The target is an RNA polymerase sigma-70 region 2 domain-containing protein from Acholeplasmatales.

Target sequence: MTSEDISLLKQKDEATFNEFYNKYHKLFFSIIYKTIKNFQVTEELVIDVFCKILEDLDQYRGGNFKYWCITIAKNMAYMYLRKVIQERQTMEKYVEMETTKTDDSDKPDTVSEELLTEIKAIVDGETYEIIIMHLVQNLKFREIAVTKNMTTSSVIGKYDRGIKKIRSRIDYESYR

Starting nanobody, numbered sequentially along the chain: EVQLVESGGGLVQAGGSLRLSCVASGIRFYRRILAWYRQPPGNERDWVATIIRRYTMYADSVKGRFTVSRDNAKNTLYLQMNSLEPEDTATYYCWDYVADIWGQGTLVTVSS

Nothing was measured in a lab: every structure and outcome here was a computational prediction.

## Trial 1: I33Y/R54M

In the starting design, Ile33 in CDR1 sat against target Phe17, Tyr21 and Ile47, while Arg54 in CDR2 formed a salt bridge with target Glu55. Following I33Y/R54M, the complex was predicted to be far less stable. No reliable binding mode emerged. Tyrosine may have been too bulky for that hydrophobic patch, though neither swap was tested alone.

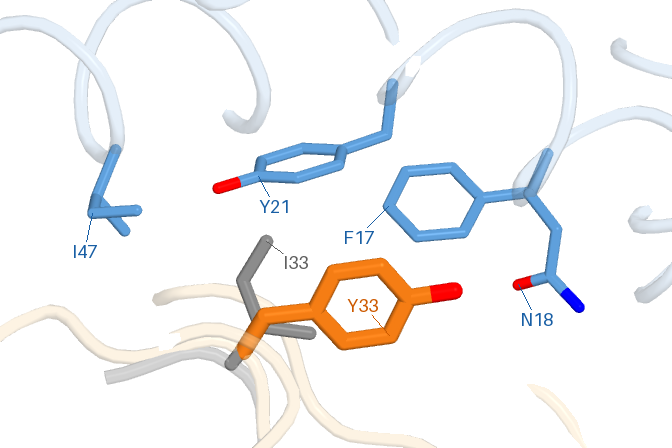
I33Y overlaid on the starting pose, with the old side chain gray, the new one orange, and target Phe17, Asn18, Tyr21 and Ile47 blue. Here and below, any dashes link polar atoms that lie close in one sampled model; the text follows the consensus of the predictions, so the two can differ.

## Trial 2: Y30D

Tyr30 in CDR1 only grazed target Glu44. With Y30D, predicted binding held about steady, and the starting design remained the current lead. The aspartate made no lasting contact, suggesting that this edge position contributed little.

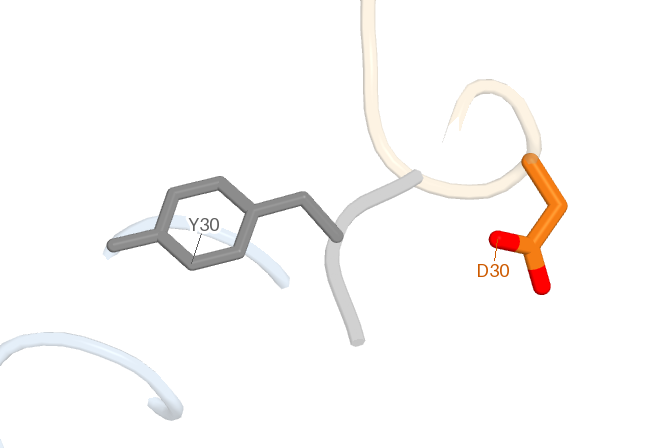
Y30D, with the earlier binder overlaid on the new pose.

## Trial 3: I33T/R53H

This trial changed binder Ile33, on the hydrophobic patch, and Arg53 in CDR2. The arginine formed a salt bridge with target Asp48, hydrogen-bonded to the Glu44 backbone and lay against Ile47 and Cys51. I33T/R53H greatly weakened modelled binding, leaving no dependable pose. Threonine offers less nonpolar surface, and histidine lacks arginine's reach and steady charge, so either could have been responsible.

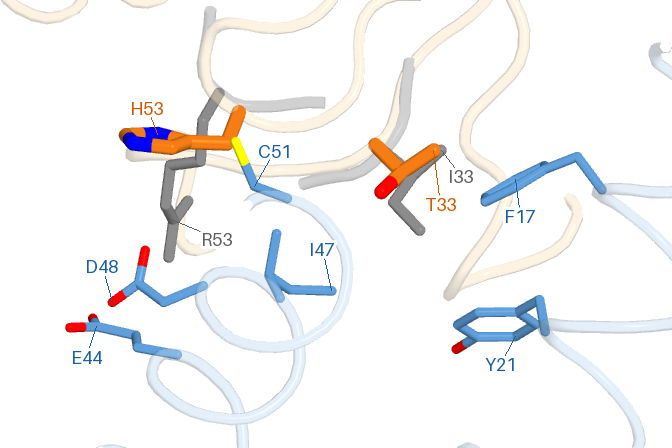
I33T/R53H overlaid on the earlier pose, with target Phe17, Tyr21, Glu44, Ile47, Asp48 and Cys51.

## Trial 4: R53H/Y55S

Binder Arg53, the partner of target Asp48, was swapped along with CDR2's Tyr55, which rested against target Lys12, Leu54 and Glu55. Computed target engagement fell sharply relative to the current lead. The binder could not be placed with confidence, plausibly because it gave up both a charge pair and a broad packing surface.

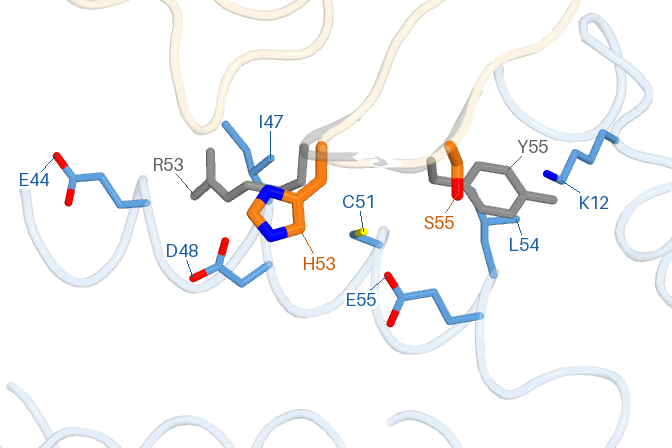
R53H/Y55S with target Lys12, Glu44, Ile47, Asp48, Cys51, Leu54 and Glu55.

## Trial 5: R53T/Y97F

Tyr97 in CDR3 touched target Phe17, Asn18 and Tyr21 and hydrogen-bonded to Asn18, while binder Arg53 reached target Asp48. Predicted affinity was far worse with R53T/Y97F, and no convincing complex formed. Threonine cannot make a salt bridge and phenylalanine lacks the hydroxyl, so polar interactions may have suffered in both loops.

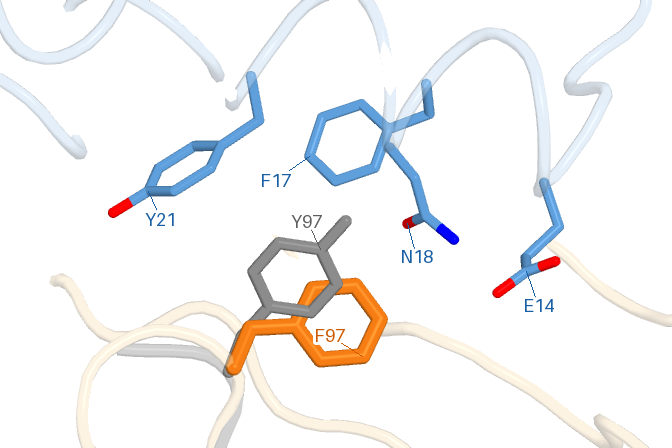
Y97F overlaid on the earlier pose, with target Glu14, Phe17, Asn18 and Tyr21.

## Trial 6: R31Y/R54D

Arg31 in CDR1 brushed target Glu44 and Ile47, and binder Arg54 paired with target Glu55. Following R31Y/R54D, the modelled complex was about equally stable, and the swaps were not kept.

The new tyrosine leaned on target Glu44, the aspartate had no steady partner, and binder Arg53 came off target Ile47. The salt bridge to Glu55 therefore looked dispensable, although the tyrosine may have offset its loss.

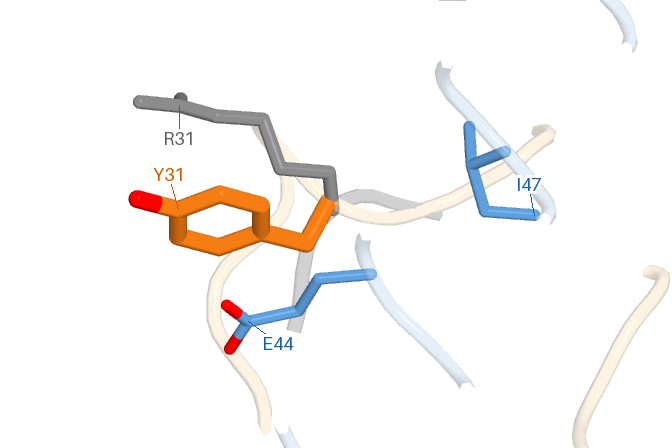
R31Y with target Glu44 and Ile47.

## Trial 7: Y97F/V98M

In CDR3, Tyr97 lay against target Phe17, Asn18 and Tyr21, and Val98 skimmed target Tyr21 and Ile47. The takeaway for Y97F/V98M was that predicted binding deteriorated.

The phenylalanine kept only target Tyr21, while the methionine reached Glu43 and Ile47. Losing the Asn18 hydrogen bond and nearby packing may have hurt, or the longer methionine may have displaced the loop.

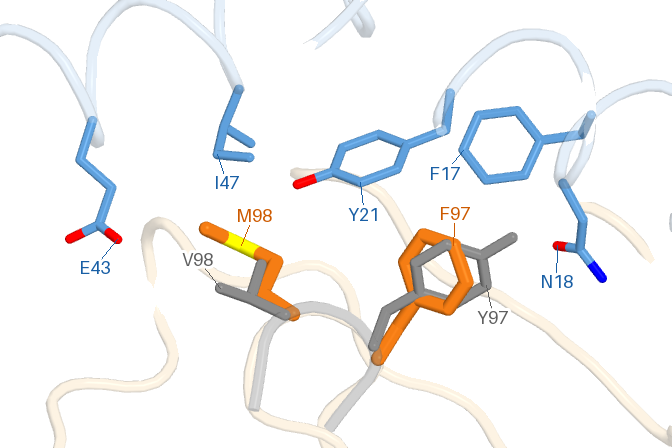
Y97F/V98M with target Phe17, Asn18, Tyr21, Glu43 and Ile47.

## Trial 8: I52T/Y55F

In CDR2, Ile52 contacted target Phe17 and Cys51, and Tyr55 covered target Lys12, Leu54 and Glu55. I52T/Y55F severely weakened computed binding and gave no trustworthy pose. A polar threonine among nonpolar neighbours was a reasonable suspect, but its effect was not separated from that of removing the tyrosine hydroxyl.

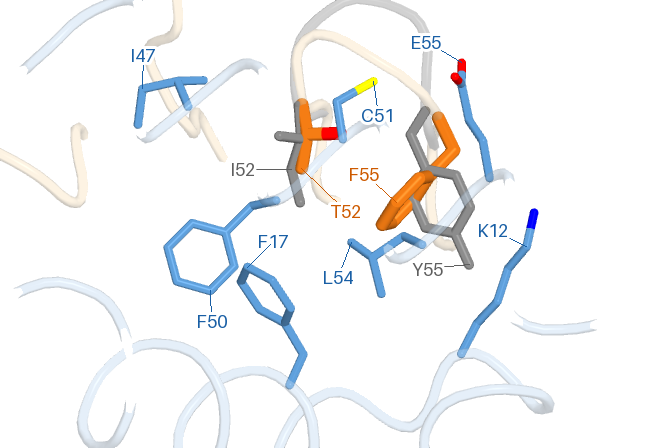
I52T/Y55F overlaid on the earlier pose, with target residues including Lys12, Phe17, Cys51, Leu54 and Glu55.

## Trial 9: Y55K/M57Y

Met57 in CDR2 lay against target Lys12, Glu14 and Phe17, sharing Lys12 with binder Tyr55. With Y55K/M57Y, predicted engagement dropped far below that of the current lead. The binding mode was unresolved. Adding a charge at position 55 or replacing flexible methionine with a rigid ring could each have disrupted the packing.

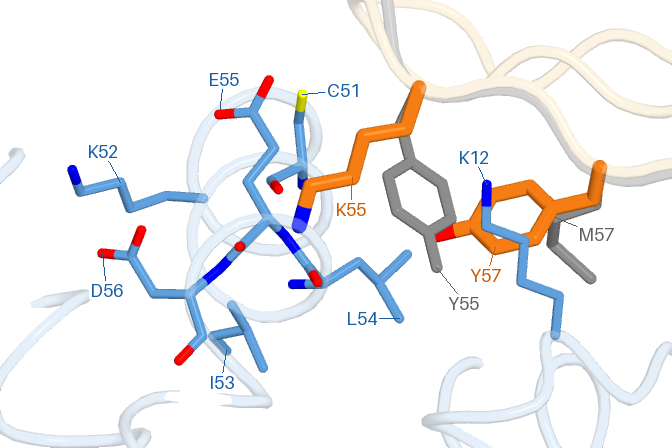
Y55K/M57Y overlaid on the earlier pose, with target residues including Lys12, Cys51, Leu54 and Glu55.

## Trial 10: M57A

Binder Met57 alone was shortened, trimming the side chain that met target Lys12, Glu14 and Phe17. Expected affinity worsened greatly, and the binder found no reliable position. This single swap showed that the methionine mattered to the prediction, probably because it filled space that alanine left empty.

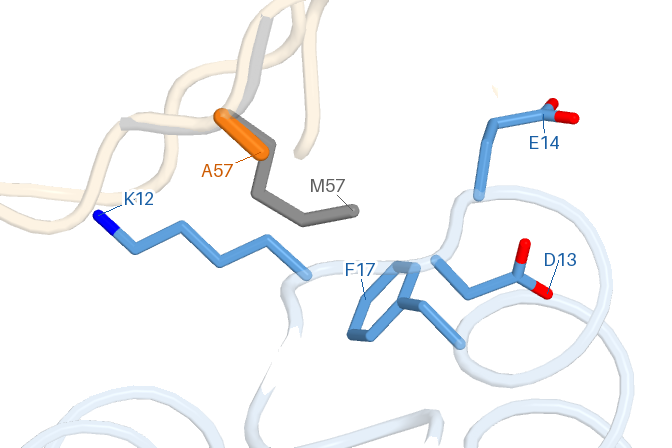
M57A overlaid on the earlier pose, with target Lys12, Asp13, Glu14 and Phe17.

## Trial 11: T56S/Y97R

Thr56 in CDR2 made a backbone hydrogen bond to target Lys12, and binder Tyr97 touched target Phe17, Asn18 and Tyr21. Following T56S/Y97R, the complex was predicted to be about as stable, so the current lead stayed.

Serine preserved the backbone bond. Arginine lost target Phe17 but still contacted Asn18 and Tyr21 and hydrogen-bonded to Asn18, suggesting that position 97 did not need an aromatic ring.

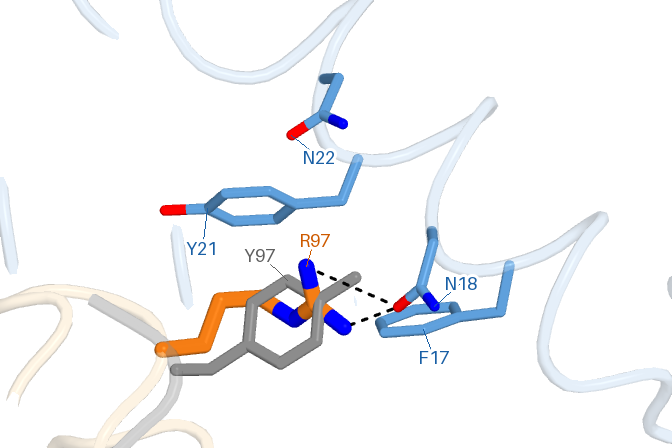
Y97R with target Phe17, Asn18, Tyr21 and Asn22.

## Trial 12: Y97L

Here only binder Tyr97 was swapped, removing the side chain that hydrogen-bonded to target Asn18 and touched Phe17 and Tyr21. Predicted binding improved, and the Y97L design became the current lead.

Leucine sat against target Asn18 and Tyr21 without the hydrogen bond. Binder Trp95 gained packing against target Asn18, as did binder Val98 against target Tyr21. The smaller nonpolar side chain may have let its neighbours settle closer.

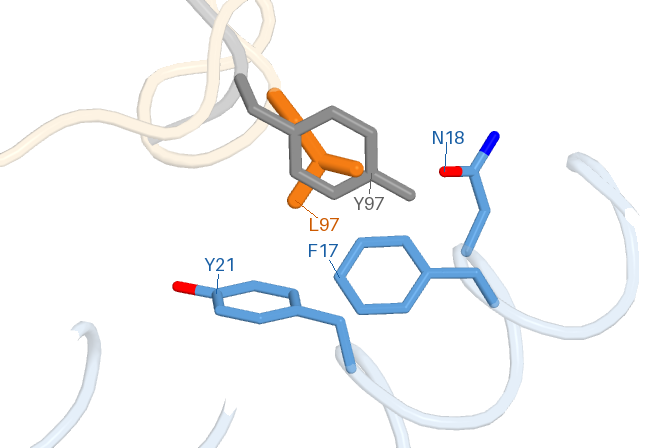
Y97L with target Phe17, Asn18 and Tyr21.

## Trial 13: Y55K

With Y97L in place, binder Tyr55 still rested on target Lys12, Leu54 and Glu55. Y55K drastically weakened modelled binding, and no credible pose remained. Although target Glu55 offered a possible salt bridge, a positive charge was probably a poor match for nonpolar Leu54 and like-charged Lys12.

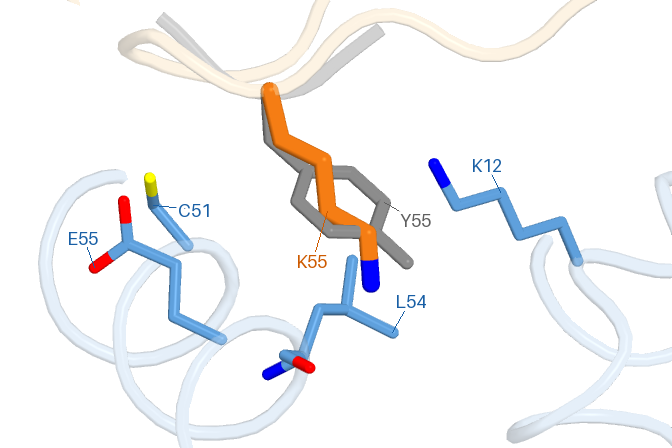
Y55K overlaid on the earlier pose, with target Lys12, Cys51, Leu54 and Glu55.

## Trial 14: I33V/R54Y

Binder Ile33 met target Phe17, Tyr21 and Ile47, while binder Arg54 now touched target Cys51 besides pairing with Glu55. Under I33V/R54Y, computed engagement was much reduced.

Valine only grazed target Phe17 and Ile47, whereas tyrosine contacted Cys51 and Glu55 and hydrogen-bonded to the latter. Binder Arg53 gained packing against target Asp48 but lost its bond to the Glu44 backbone, and binder Trp95 left target Asn18. An underfilled hydrophobic patch was a plausible cause, though R54Y may also have shifted CDR2.

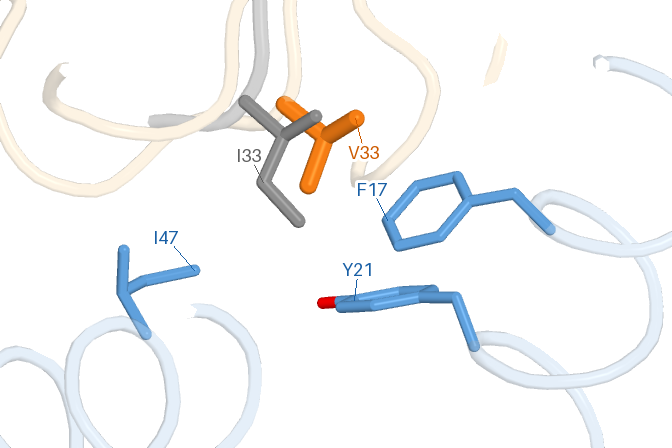
I33V with target Phe17, Tyr21 and Ile47.

## Trial 15: Y55V

Y55V replaced the binder ring lying on target Lys12, Leu54 and Glu55 with a small branched side chain. Predicted affinity was roughly maintained, and the swap was not carried forward.

Valine contacted target Cys51, Leu54 and Glu55. Binder Arg54 gained packing against target Glu55, while binder Thr56 lost its backbone bond to target Lys12. Set beside Y55K, this suggested that nonpolar packing mattered more than the ring itself.

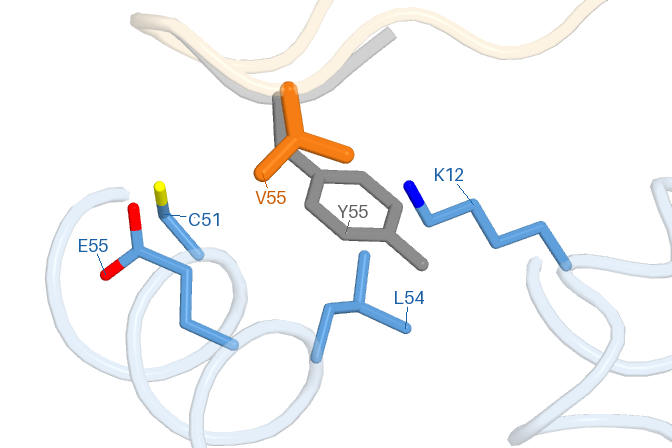
Y55V with target Lys12, Cys51, Leu54 and Glu55.

## Trial 16: R54Y/L97W

Binder Arg54 engaged target Cys51 and Glu55, and binder Leu97 sat against target Asn18 and Tyr21. Following R54Y/L97W, the modelled complex was far less stable, with no well-defined pose. Tryptophan may have crowded the site, but R54Y was also present in the poor result of trial 14 and could not be ruled out.

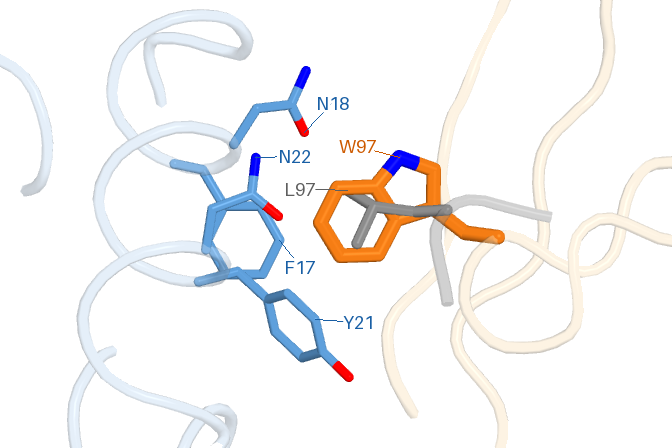
L97W with target Phe17, Asn18, Tyr21 and Asn22.

## Trial 17: T56L/D100Q

Binder Thr56 held target Lys12 through a backbone hydrogen bond, and Asp100 in CDR3 had no steady target contact. With T56L/D100Q, predicted binding improved, and both swaps joined the current lead.

Leucine kept the backbone bond, and glutamine lightly touched target Asn22. Binder Arg54 gained packing against target Glu55, while binder Val98 lost its packing against target Tyr21. These small shifts did not clearly explain the gain. Removing a negative charge near an acidic surface may have helped, but neither swap was isolated.

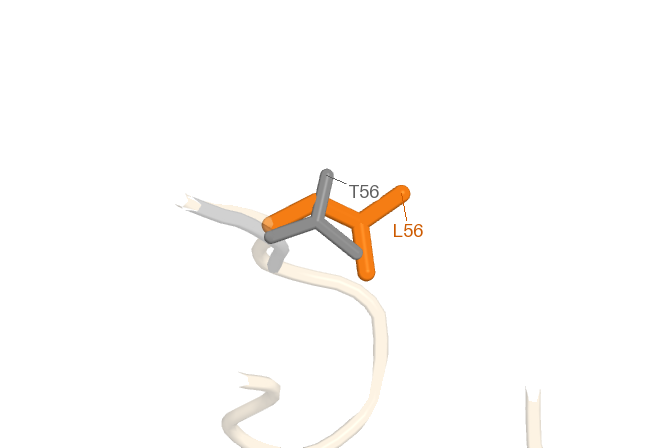
Close-up of T56L in the binder.

## The final design and what the target favors

The best design overall carried T56L/Y97L/D100Q and was predicted to bind better than the start, with a confidently modelled interface.

Final sequence: EVQLVESGGGLVQAGGSLRLSCVASGIRFYRRILAWYRQPPGNERDWVATIIRRYLMYADSVKGRFTVSRDNAKNTLYLQMNSLEPEDTATYYCWDLVAQIWGQGTLVTVSS

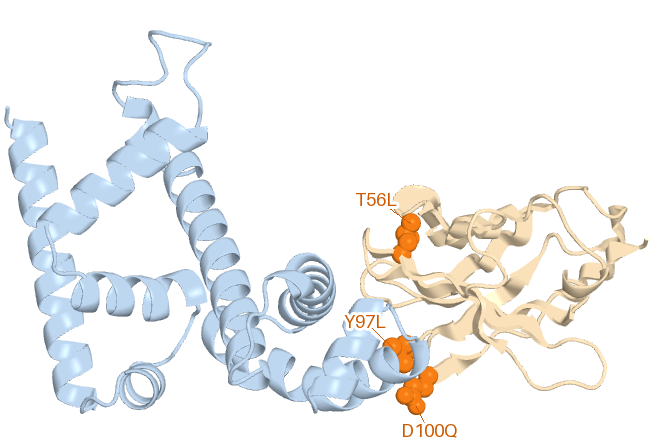
The whole final complex, with the target pale blue, the binder pale orange and the side chains changed by T56L/Y97L/D100Q as orange spheres.

The predictions favored a nonpolar core of binder Ile33, Ile52 and Met57 around target Phe17. The evidence was most direct for Met57, since the isoleucines were only changed in pairs. Binder Arg53 supplied a long, positive side chain for target Asp48, and every pair that replaced it fared far worse. Framework Tyr37 and Trp47 contacted target Glu14 but were never varied.

At binder position 55, the models favored a side chain able to pack against target Leu54, either tyrosine or valine. At 97, compact leucine against target Tyr21 did best. Leu56 and Gln100 helped as a pair, while binder positions 30 and 31 tolerated change, as did 54 when given aspartate alongside R31Y.

The predictions argued most clearly against lysine at binder position 55 and alanine at 57. On paired evidence, they also discouraged resizing Ile33, making 33 or 52 polar, replacing Arg53, and placing tyrosine at 54 or phenylalanine or tryptophan at 97.